# Tuning a nanobody against an HMA domain

The target is an HMA domain-containing protein from Cytophagales.

Target sequence: METLNFKTNLRSSEAILAVTQPLNAIDHIDGWNVDTDHPDRLLTVQTTDNRIAEQVKQAVAQAGYTAELVQPDA

Starting nanobody, numbered sequentially along the chain: EVQLVESGGGLVQPGGSLTLSCAASGSSISNNALAWYRQAPGKKRELVAGIGIDGTEYYADSVKGRFTISRDNAKNSVYLQMNSLRAEDTAVYYCAVFDSYNYTELHWGQGTLVTVSS

The two are predicted to dock like this:
Amino acid sequence: METLNFKTNLRSSEAILAVTQPLNAIDHIDGWNVDTDHPDRLLTVQTTDNRIAEQVKQAVAQAGYTAELVQPDA
Amino acid sequence: EVQLVESGGGLVQPGGSLTLSCAASGSSISNNALAWYRQAPGKKRELVAGIGIDGTEYYADSVKGRFTISRDNAKNSVYLQMNSLRAEDTAVYYCAVFDSYNYTELHWGQGTLVTVSS
Repeated sequence: METLNFKTNLRSSEAILAVTQPLNAIDHIDGWNVDTDHPDRLLTVQTTDNRIAEQVKQAVAQAGYTAELVQPDA
Repeated sequence: EVQLVESGGGLVQPGGSLTLSCAASGSSISNNALAWYRQAPGKKRELVAGIGIDGTEYYADSVKGRFTISRDNAKNSVYLQMNSLRAEDTAVYYCAVFDSYNYTELHWGQGTLVTVSS
């Protein structure tokens, strides 16, 4: 189980709701949430397959927002 | 555990209006994002409208300008006002509550059928 973190521009519940369908369509995601109090609006994704980072970026882009992978917690 | 009961579905003519209600029990939904989904025969369930804790609203492009989501935290309820209904709006409509910590987890109602037909 790995945690991926993304910097995003998901500033509101509207933006988070817009990404739910494309994110929930990605296989191997066990969970995700957005920390809207964090200045980078961190999207945290729990996964068994860290190769999904590009799929996450594309899903967020499909909704009209951006996500940029940051280093996993070490 | 939260339980969700939708009501207000029925048969309506094209161009008509209908209000869906969803009452929650067992838990308060005031600190959760809420949504309406719909599923037409032979199609996947799709997000129609959502409303967050911060009061911002999301609408699918196919319903913008015609549908309005609202919430009443004092009544532990969420509503969907549907105007200018079209045949393609025919579906079972589901109320949903997102888990506070994991947006892959939703709690669903049993659904209410909306049929738009002349």

Every structure and binding effect described here is a computed prediction, not a laboratory measurement.

## CDR3 and CDR1

Q: The first round makes Thr104Pro in the binder's CDR3, where the threonine rests against target Gly31. Is the variant predicted to bind more strongly or more weakly than the starting design?

A: Far more weakly, with no reliable bound pose. Proline restricts the backbone and removes its NH, which may distort the loop beside the target's strand. The starting design remains the current lead.

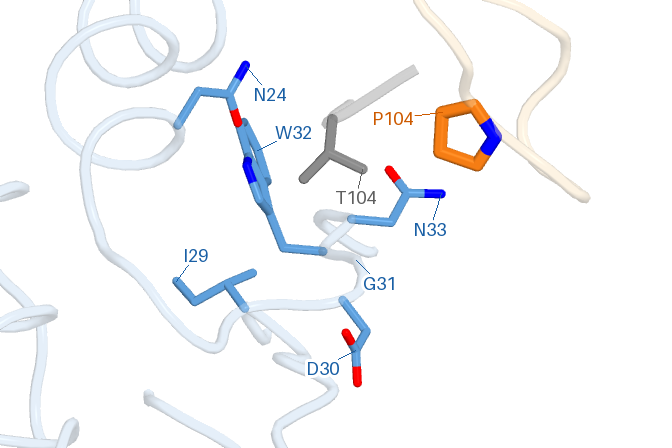
Thr104Pro laid onto the earlier pose near target Asp30, Gly31 and Trp32, with the old side chain gray, the new one orange and target residues blue. Here and below, any dashes link polar atoms that lie close in one sampled model; the discussion ignores those that don't recur across predictions.

Q: Ala33Ile changes a CDR1 residue that makes no steady contact with the target. Could it boost affinity?

A: Yes, predicted binding improves, and this becomes the current lead. Ile33 packs against Ser13 and Leu17 on the target's helix, probably filling space that alanine's methyl group cannot reach.

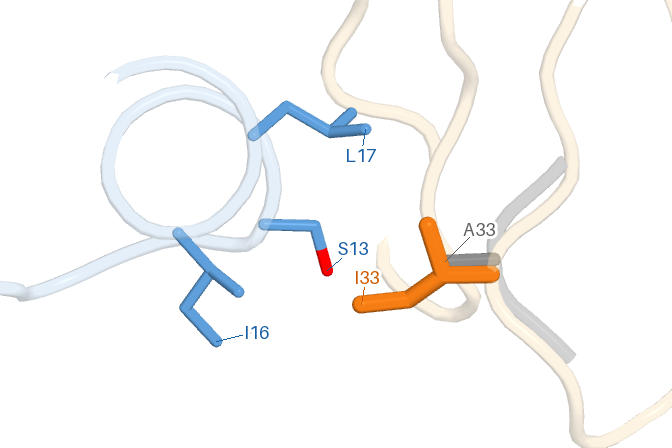
Ala33Ile beside target Ser13, Ile16 and Leu17.

## CDR2 at the start of the target's helix

Q: Gly52Gln adds a side chain in CDR2, where glycine just grazes target Ser13. Does it compromise binding relative to the current lead?

A: Yes, severely, according to the prediction. No convincing complex forms, which suggests that the loop has little room for a side chain here.

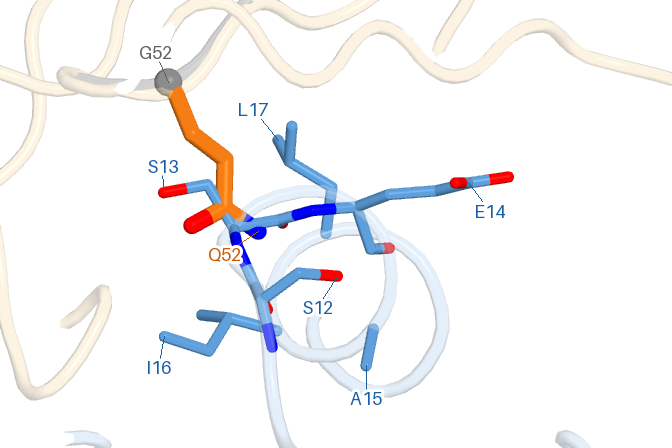
Gly52Gln laid onto the earlier pose near target Ser13, Glu14 and Leu17.

Q: Glu57Lys reverses the charge of a CDR2 residue that only brushes target Glu14. True or false: the variant binds less well than the current lead.

A: True, its predicted binding is weaker. Lys57 has the same marginal contact. A positive charge might seem a better neighbor for target Glu14, and the contacts don't explain the loss.

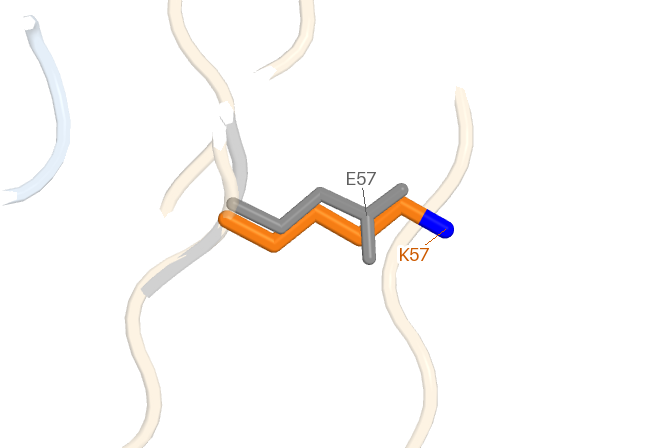
Glu57Lys, with no target residue close enough to draw.

## The loops across the target's strand and helix

Q: Tyr101Lys/Tyr103Trp/Thr104His rewrites part of CDR3. Tyr101's backbone hydrogen-bonds to target Asn33, and Thr104 lies on target Gly31. Tyr103 packs against target Ile16, Trp32 and Asn33, while its backbone bonds to target Asn24 and the Trp32 backbone. If I order this variant, should I expect better or worse binding?

A: Much worse, with no dependable pose predicted. The larger rings at 103 and 104 may disrupt pairing with the target's strand, though no single mutation can be blamed.

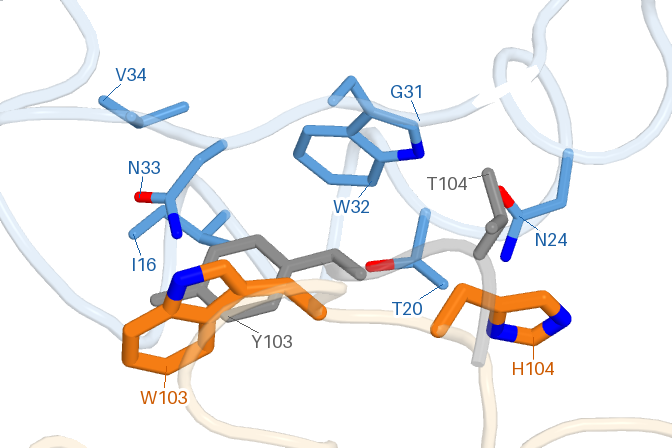
Tyr103Trp/Thr104His from this variant, laid onto the earlier pose near target Ile16, Gly31, Trp32 and Asn33.

Q: In the binder, Gly50 skims target Leu17, and Ser100's backbone bonds to target Asn33. Thr56 sits against target Ser12 and bonds to the backbone of target Ser13 and Glu14. Which better describes Gly50Leu/Thr56Tyr/Ser100Asn, a stronger or a weaker binder than the current lead?

A: A far weaker one in the prediction, and its placement is uncertain. Every replacement adds bulk, so crowding is plausible, but their effects can't be separated.

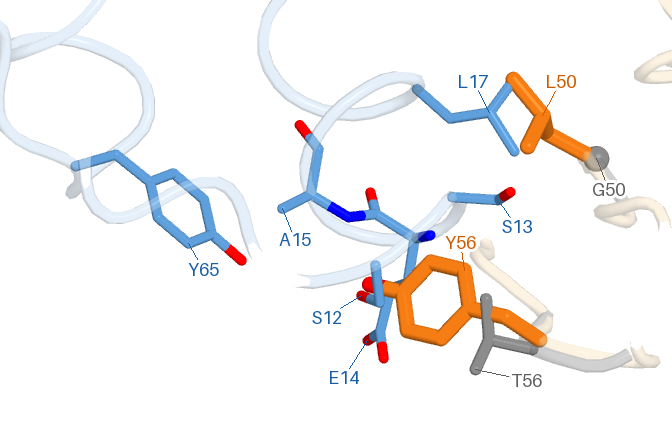
Gly50Leu/Thr56Tyr from this variant, laid onto the earlier pose near target Ser12, Ser13, Glu14 and Leu17.

Q: Tyr103Pro replaces the CDR3 ring that lies against target Ile16, Trp32 and Asn33. Could it raise affinity?

A: No, predicted binding falls sharply, and no clear pose emerges. Proline lacks both the aromatic surface and a backbone NH, so it probably undermines packing and backbone pairing with target Trp32 together.

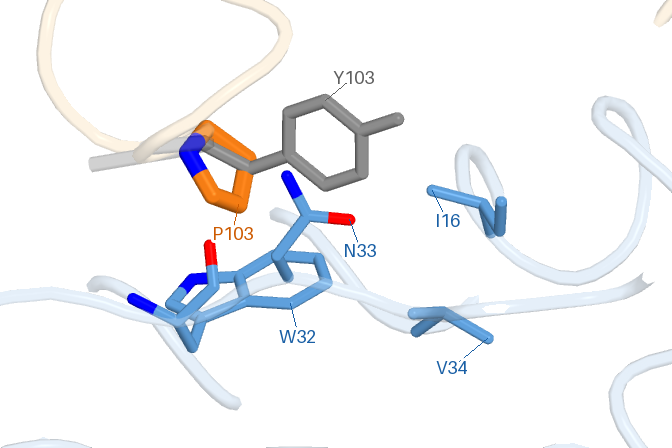
Tyr103Pro laid onto the earlier pose near target Ile16, Trp32, Asn33 and Val34.

Q: Thr56Gly/Thr104Ala/Leu106Pro spans CDR2 and CDR3. Thr56 engages target Ser12 through Glu14, Thr104 rests on target Gly31, and Leu106 lightly touches target Asn24. Does the combination compromise binding?

A: Yes, modelled binding is worse. Gly56 and Pro106 make no steady contact, and Ala104 only brushes target Asn24, Gly31 and Trp32. Binder Ile33 also loses its packing on target Ser13, and binder Ser100 its bond to target Asn33. Both loops may loosen, but this round can't say which mutation is responsible.

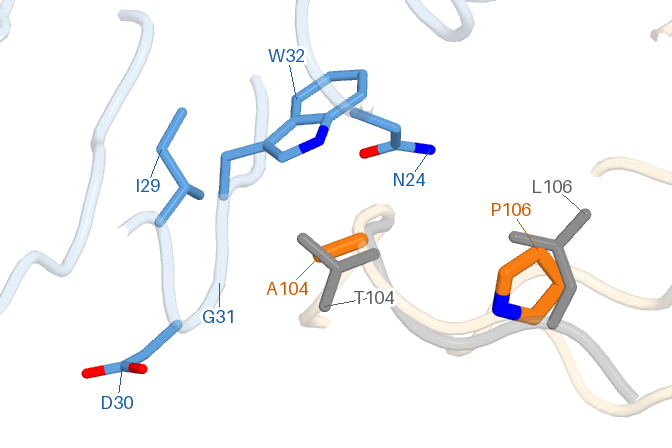
Thr104Ala/Leu106Pro from this variant, near target Asn24, Gly31 and Trp32.

## Around target Ser13 and Leu17

Q: Phe98Leu alters a CDR3 residue packed against target Leu17 and Thr20. True or false: the variant no longer binds as well as the current lead.

A: True, it is predicted to bind less well. Leu98 hardly reaches either partner, and binder Thr56 loses its packing on target Ser12 and its bond to the target's Ser13 backbone. Leucine is hydrophobic but seems too small to replace the ring.

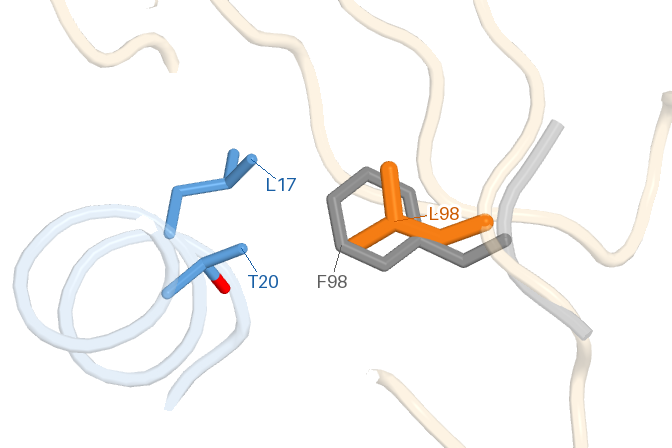
Phe98Leu beside target Leu17 and Thr20.

Q: Gly52Met puts a flexible, nonpolar side chain where the CDR2 glycine grazes target Ser13. Before ordering it, should I expect better or worse binding?

A: Far worse, and the predicted pose is unreliable. Polar glutamine and nonpolar methionine both fare badly, which points to limited space or a backbone shape that favors glycine.

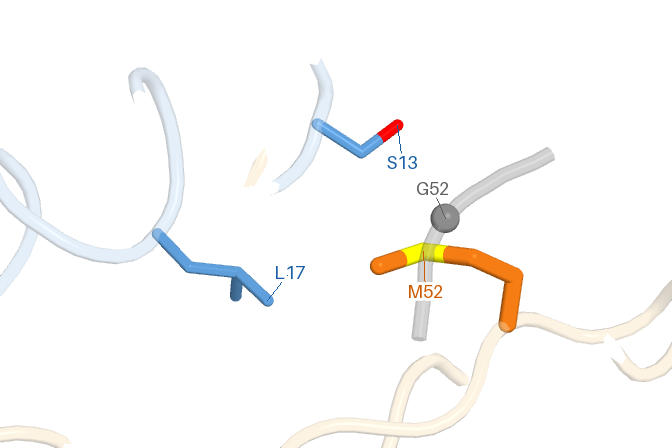
Gly52Met beside target Ser13 and Leu17.

Q: Tyr58Asn changes a CDR2 residue lying across target Glu14, Leu17 and Ala18. Is this a stronger or a weaker binder than the current lead?

A: A much weaker one, as computed. Asn58 packs only against target Glu14. Binder framework residue Leu47 loses its packing and hydrogen bond with target Gln21, and binder Asp54 loses its bond to the target's Ser13 backbone. The tyrosine ring probably covers the helix's hydrophobic face and helps seat these other residues.

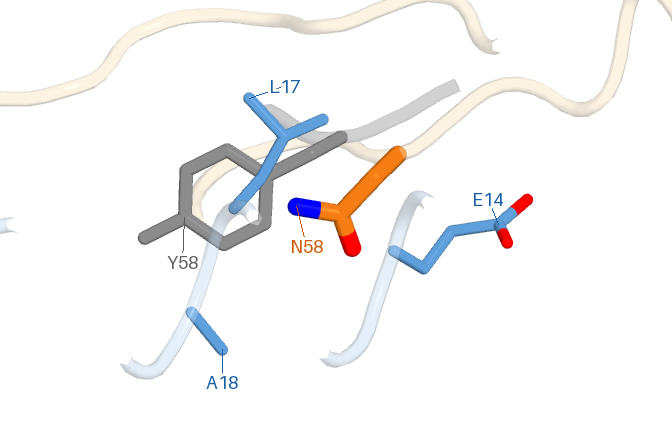
Tyr58Asn beside target Glu14, Leu17 and Ala18.

Q: In the binder, Gly50 skims target Leu17, and Asp54 hydrogen-bonds to the side chain and backbone of target Ser13. Asn102 rests on target Gly31 and bonds to the backbone of target Asp30 and Trp32. Could Gly50Ile/Asp54Pro/Asn102Gly boost affinity?

A: No, it is expected to reduce binding greatly, and no trustworthy pose remains. Lost hydrogen-bonding side chains, a constrained CDR2 and added bulk at 50 could each contribute.

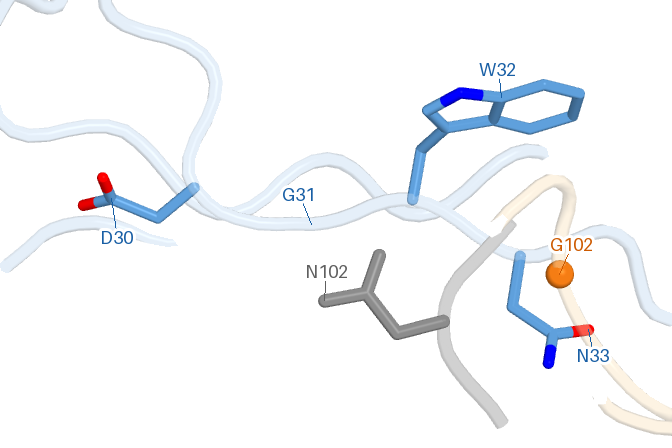
Asn102Gly from this variant, laid onto the earlier pose near target Asp30, Gly31 and Trp32.

## Along CDR2

Q: Gly52Asn/Thr56Leu/Glu57Tyr falls entirely within CDR2. Gly52 and Glu57 lightly touch target Ser13 and Glu14, respectively, while Thr56 bonds to the backbone of both and packs against target Ser12. Does this compromise binding?

A: Yes, heavily, with no settled pose predicted. Losing Gly52 is a reasonable suspect given the earlier rounds, but this combination doesn't isolate it.

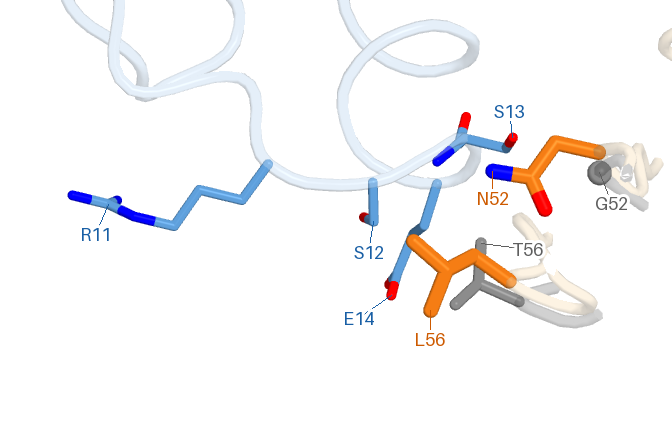
Gly52Asn/Thr56Leu from this variant, laid onto the earlier pose near target Ser12, Ser13 and Glu14.

Q: Glu57Thr puts a small, neutral residue where the binder's glutamate brushes target Glu14. True or false: binding falls below that of the current lead.

A: False, predicted binding improves, and Glu57Thr joins Ala33Ile in the current lead. Thr57 still only brushes target Glu14, so contacts don't explain the gain. Relief of charge repulsion is an incomplete answer too, since lysine fares worse than glutamate. Threonine may simply suit the local backbone better.

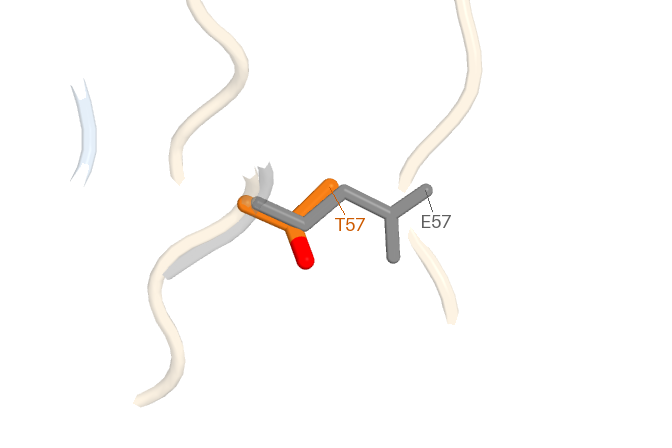
Glu57Thr, with no target residue close enough to draw.

Q: Ile51Phe enlarges a CDR2 residue that scarcely touches target Leu17. If I order it, is binding likely to be better or worse?

A: Far worse, by prediction. Phe51 remains marginal to the interface. Binder Leu47 gains packing on target Leu17, and binder Ile53's backbone gains a bond to target Ser13, but binder Ile33 loses the packing on target Ile16 that it has in the current lead. The ring may disturb the nanobody's own packing, though the contacts alone don't explain so large a drop.

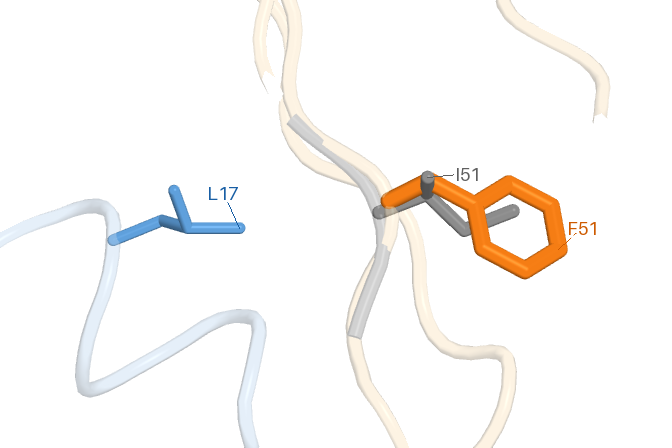
Ile51Phe beside target Leu17.

## CDR3 and CDR2, from helix to strand

Q: Phe98Ser swaps the CDR3 ring on target Leu17 and Thr20 for a small polar group. Does that make a stronger binder or a weaker one?

A: A far weaker one, with no credible pose predicted. Leucine's loss here is plain and serine's is large, consistent with a site that needs a broad hydrophobic side chain.

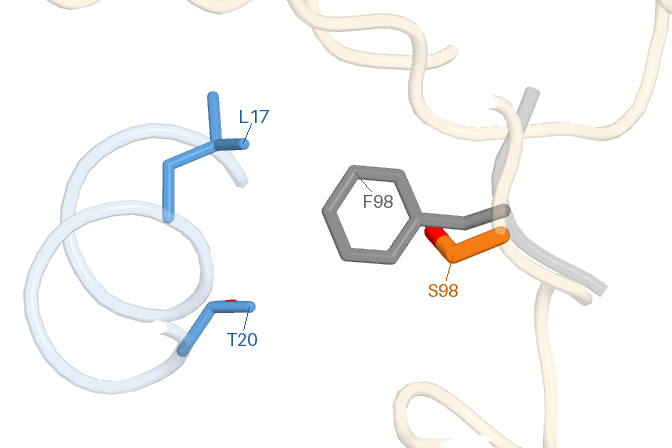
Phe98Ser beside target Leu17 and Thr20.

Q: In the binder, Ile53 grazes target Ser13, Thr56 engages target Ser12 through Glu14, and Thr104 rests on target Gly31. Could Ile53Tyr/Thr56Gly/Thr104Ala strengthen binding?

A: Yes, predicted binding improves, and all three mutations enter the current lead. The new contacts are too light to explain why: Tyr53 brushes target Ser13, Ile16 and Thr36, Gly56 grazes target Ser13, and Ala104 skims target Asn24 and Asp30 through Trp32.

Thr56Gly/Thr104Ala also appears in the earlier, poorer variant with Leu106Pro. Tyr53 may help or Pro106 may hurt, but the backgrounds also differ at 57, so neither effect is isolated.

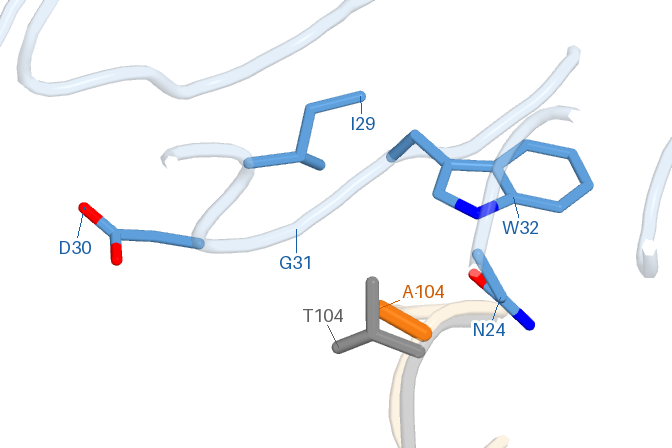
Thr104Ala from this variant, near target Asn24, Asp30, Gly31 and Trp32.

Q: Gly52Asn now comes alone, at a binder glycine lightly touching target Ser13 and Leu17. Does it compromise binding relative to the current lead?

A: Yes, the predicted loss is large. Asn52 packs against target Ser13 and hydrogen-bonds to it, but binder Ile33 loses its packing on target Ser13 and Ile16, and binder Ser100 its bond to target Asn33. The added side chain seems to gain a local bond at the expense of the wider fit.

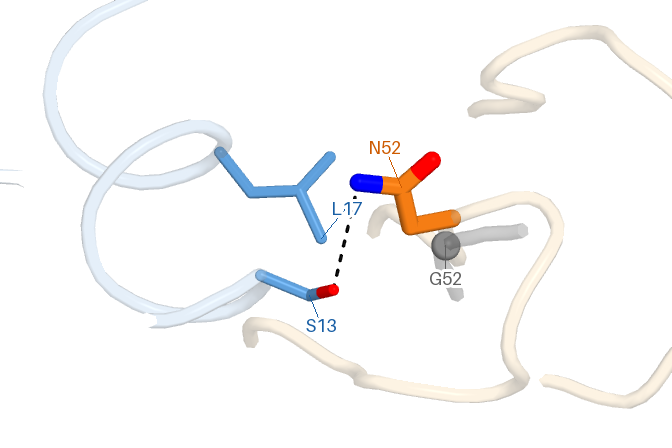
Gly52Asn beside target Ser13 and Leu17.

Q: Asn102Gln lengthens the CDR3 side chain that rests on target Gly31 and bonds to the backbone of target Asp30 and Trp32. True or false: the variant binds less well than the current lead.

A: True, far less well in the prediction. Gln102 keeps its contacts with target Gly31 and Trp32 but loses the bond to target Asp30. Backbone bonds from binder Ser100 to target Asn33 and from binder Tyr103 to target Asn24 also disappear. One extra methylene probably pushes the loop out of alignment.

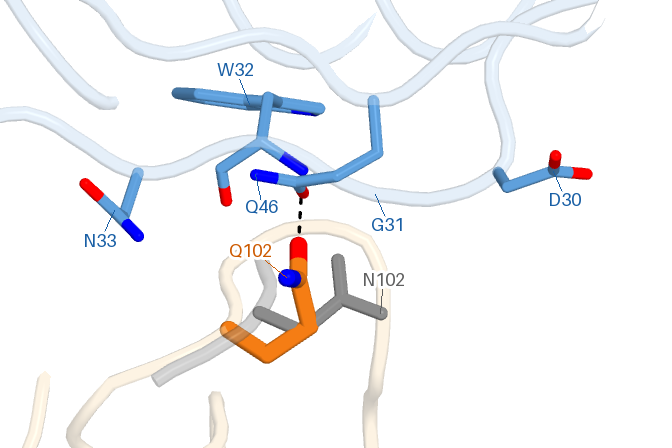
Asn102Gln beside target Asp30, Gly31, Trp32 and Asn33.

## The whole interface

The best design carries Ala33Ile/Ile53Tyr/Thr56Gly/Glu57Thr/Thr104Ala. It is predicted to bind far better than the start, and its interface is modelled with confidence.

Final sequence: EVQLVESGGGLVQPGGSLTLSCAASGSSISNNILAWYRQAPGKKRELVAGIGYDGGTYYADSVKGRFTISRDNAKNSVYLQMNSLRAEDTAVYYCAVFDSYNYAELHWGQGTLVTVSS

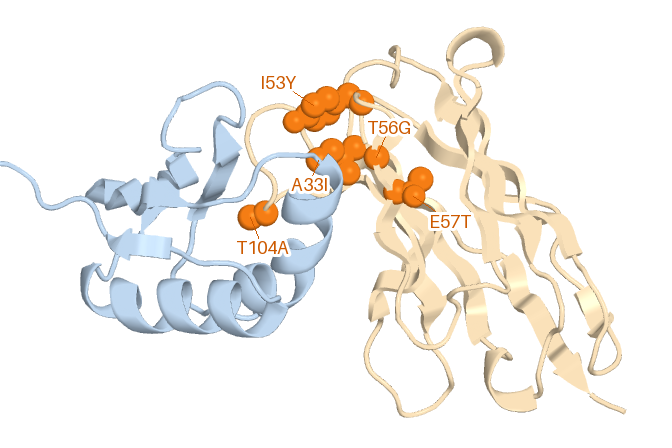
The final complex, with the target pale blue, the binder pale orange and side chains that differ from the start as orange spheres.

On the target's helix, the predictions favor hydrophobic cover around Leu17, supplied by binder Ile33 and the aromatic rings of binder Tyr58 and Phe98. Ile33 also reaches target Ser13 and Ile16. Hydrogen bonds flank this patch, from binder Asp54 to target Ser13 and from the binder's Leu47 backbone to target Gln21.

On the target's strand, they favor a precisely placed CDR3. The backbones of binder Ser100 and Tyr101 bond to target Asn33, binder Asn102 offers an amide of suitable length to the target backbone, and binder Tyr103 combines aromatic packing with backbone pairing at target Trp32.

Elsewhere in the binder, the predictions prefer glycine at 52, isoleucine over phenylalanine at 51, and threonine over glutamate or lysine at 57. Small residues at 56 and 104 are acceptable alongside Tyr53. They argue against adding a side chain at 52, shrinking the rings at 58 or 98, lengthening Asn102, or placing proline at 103 or 104.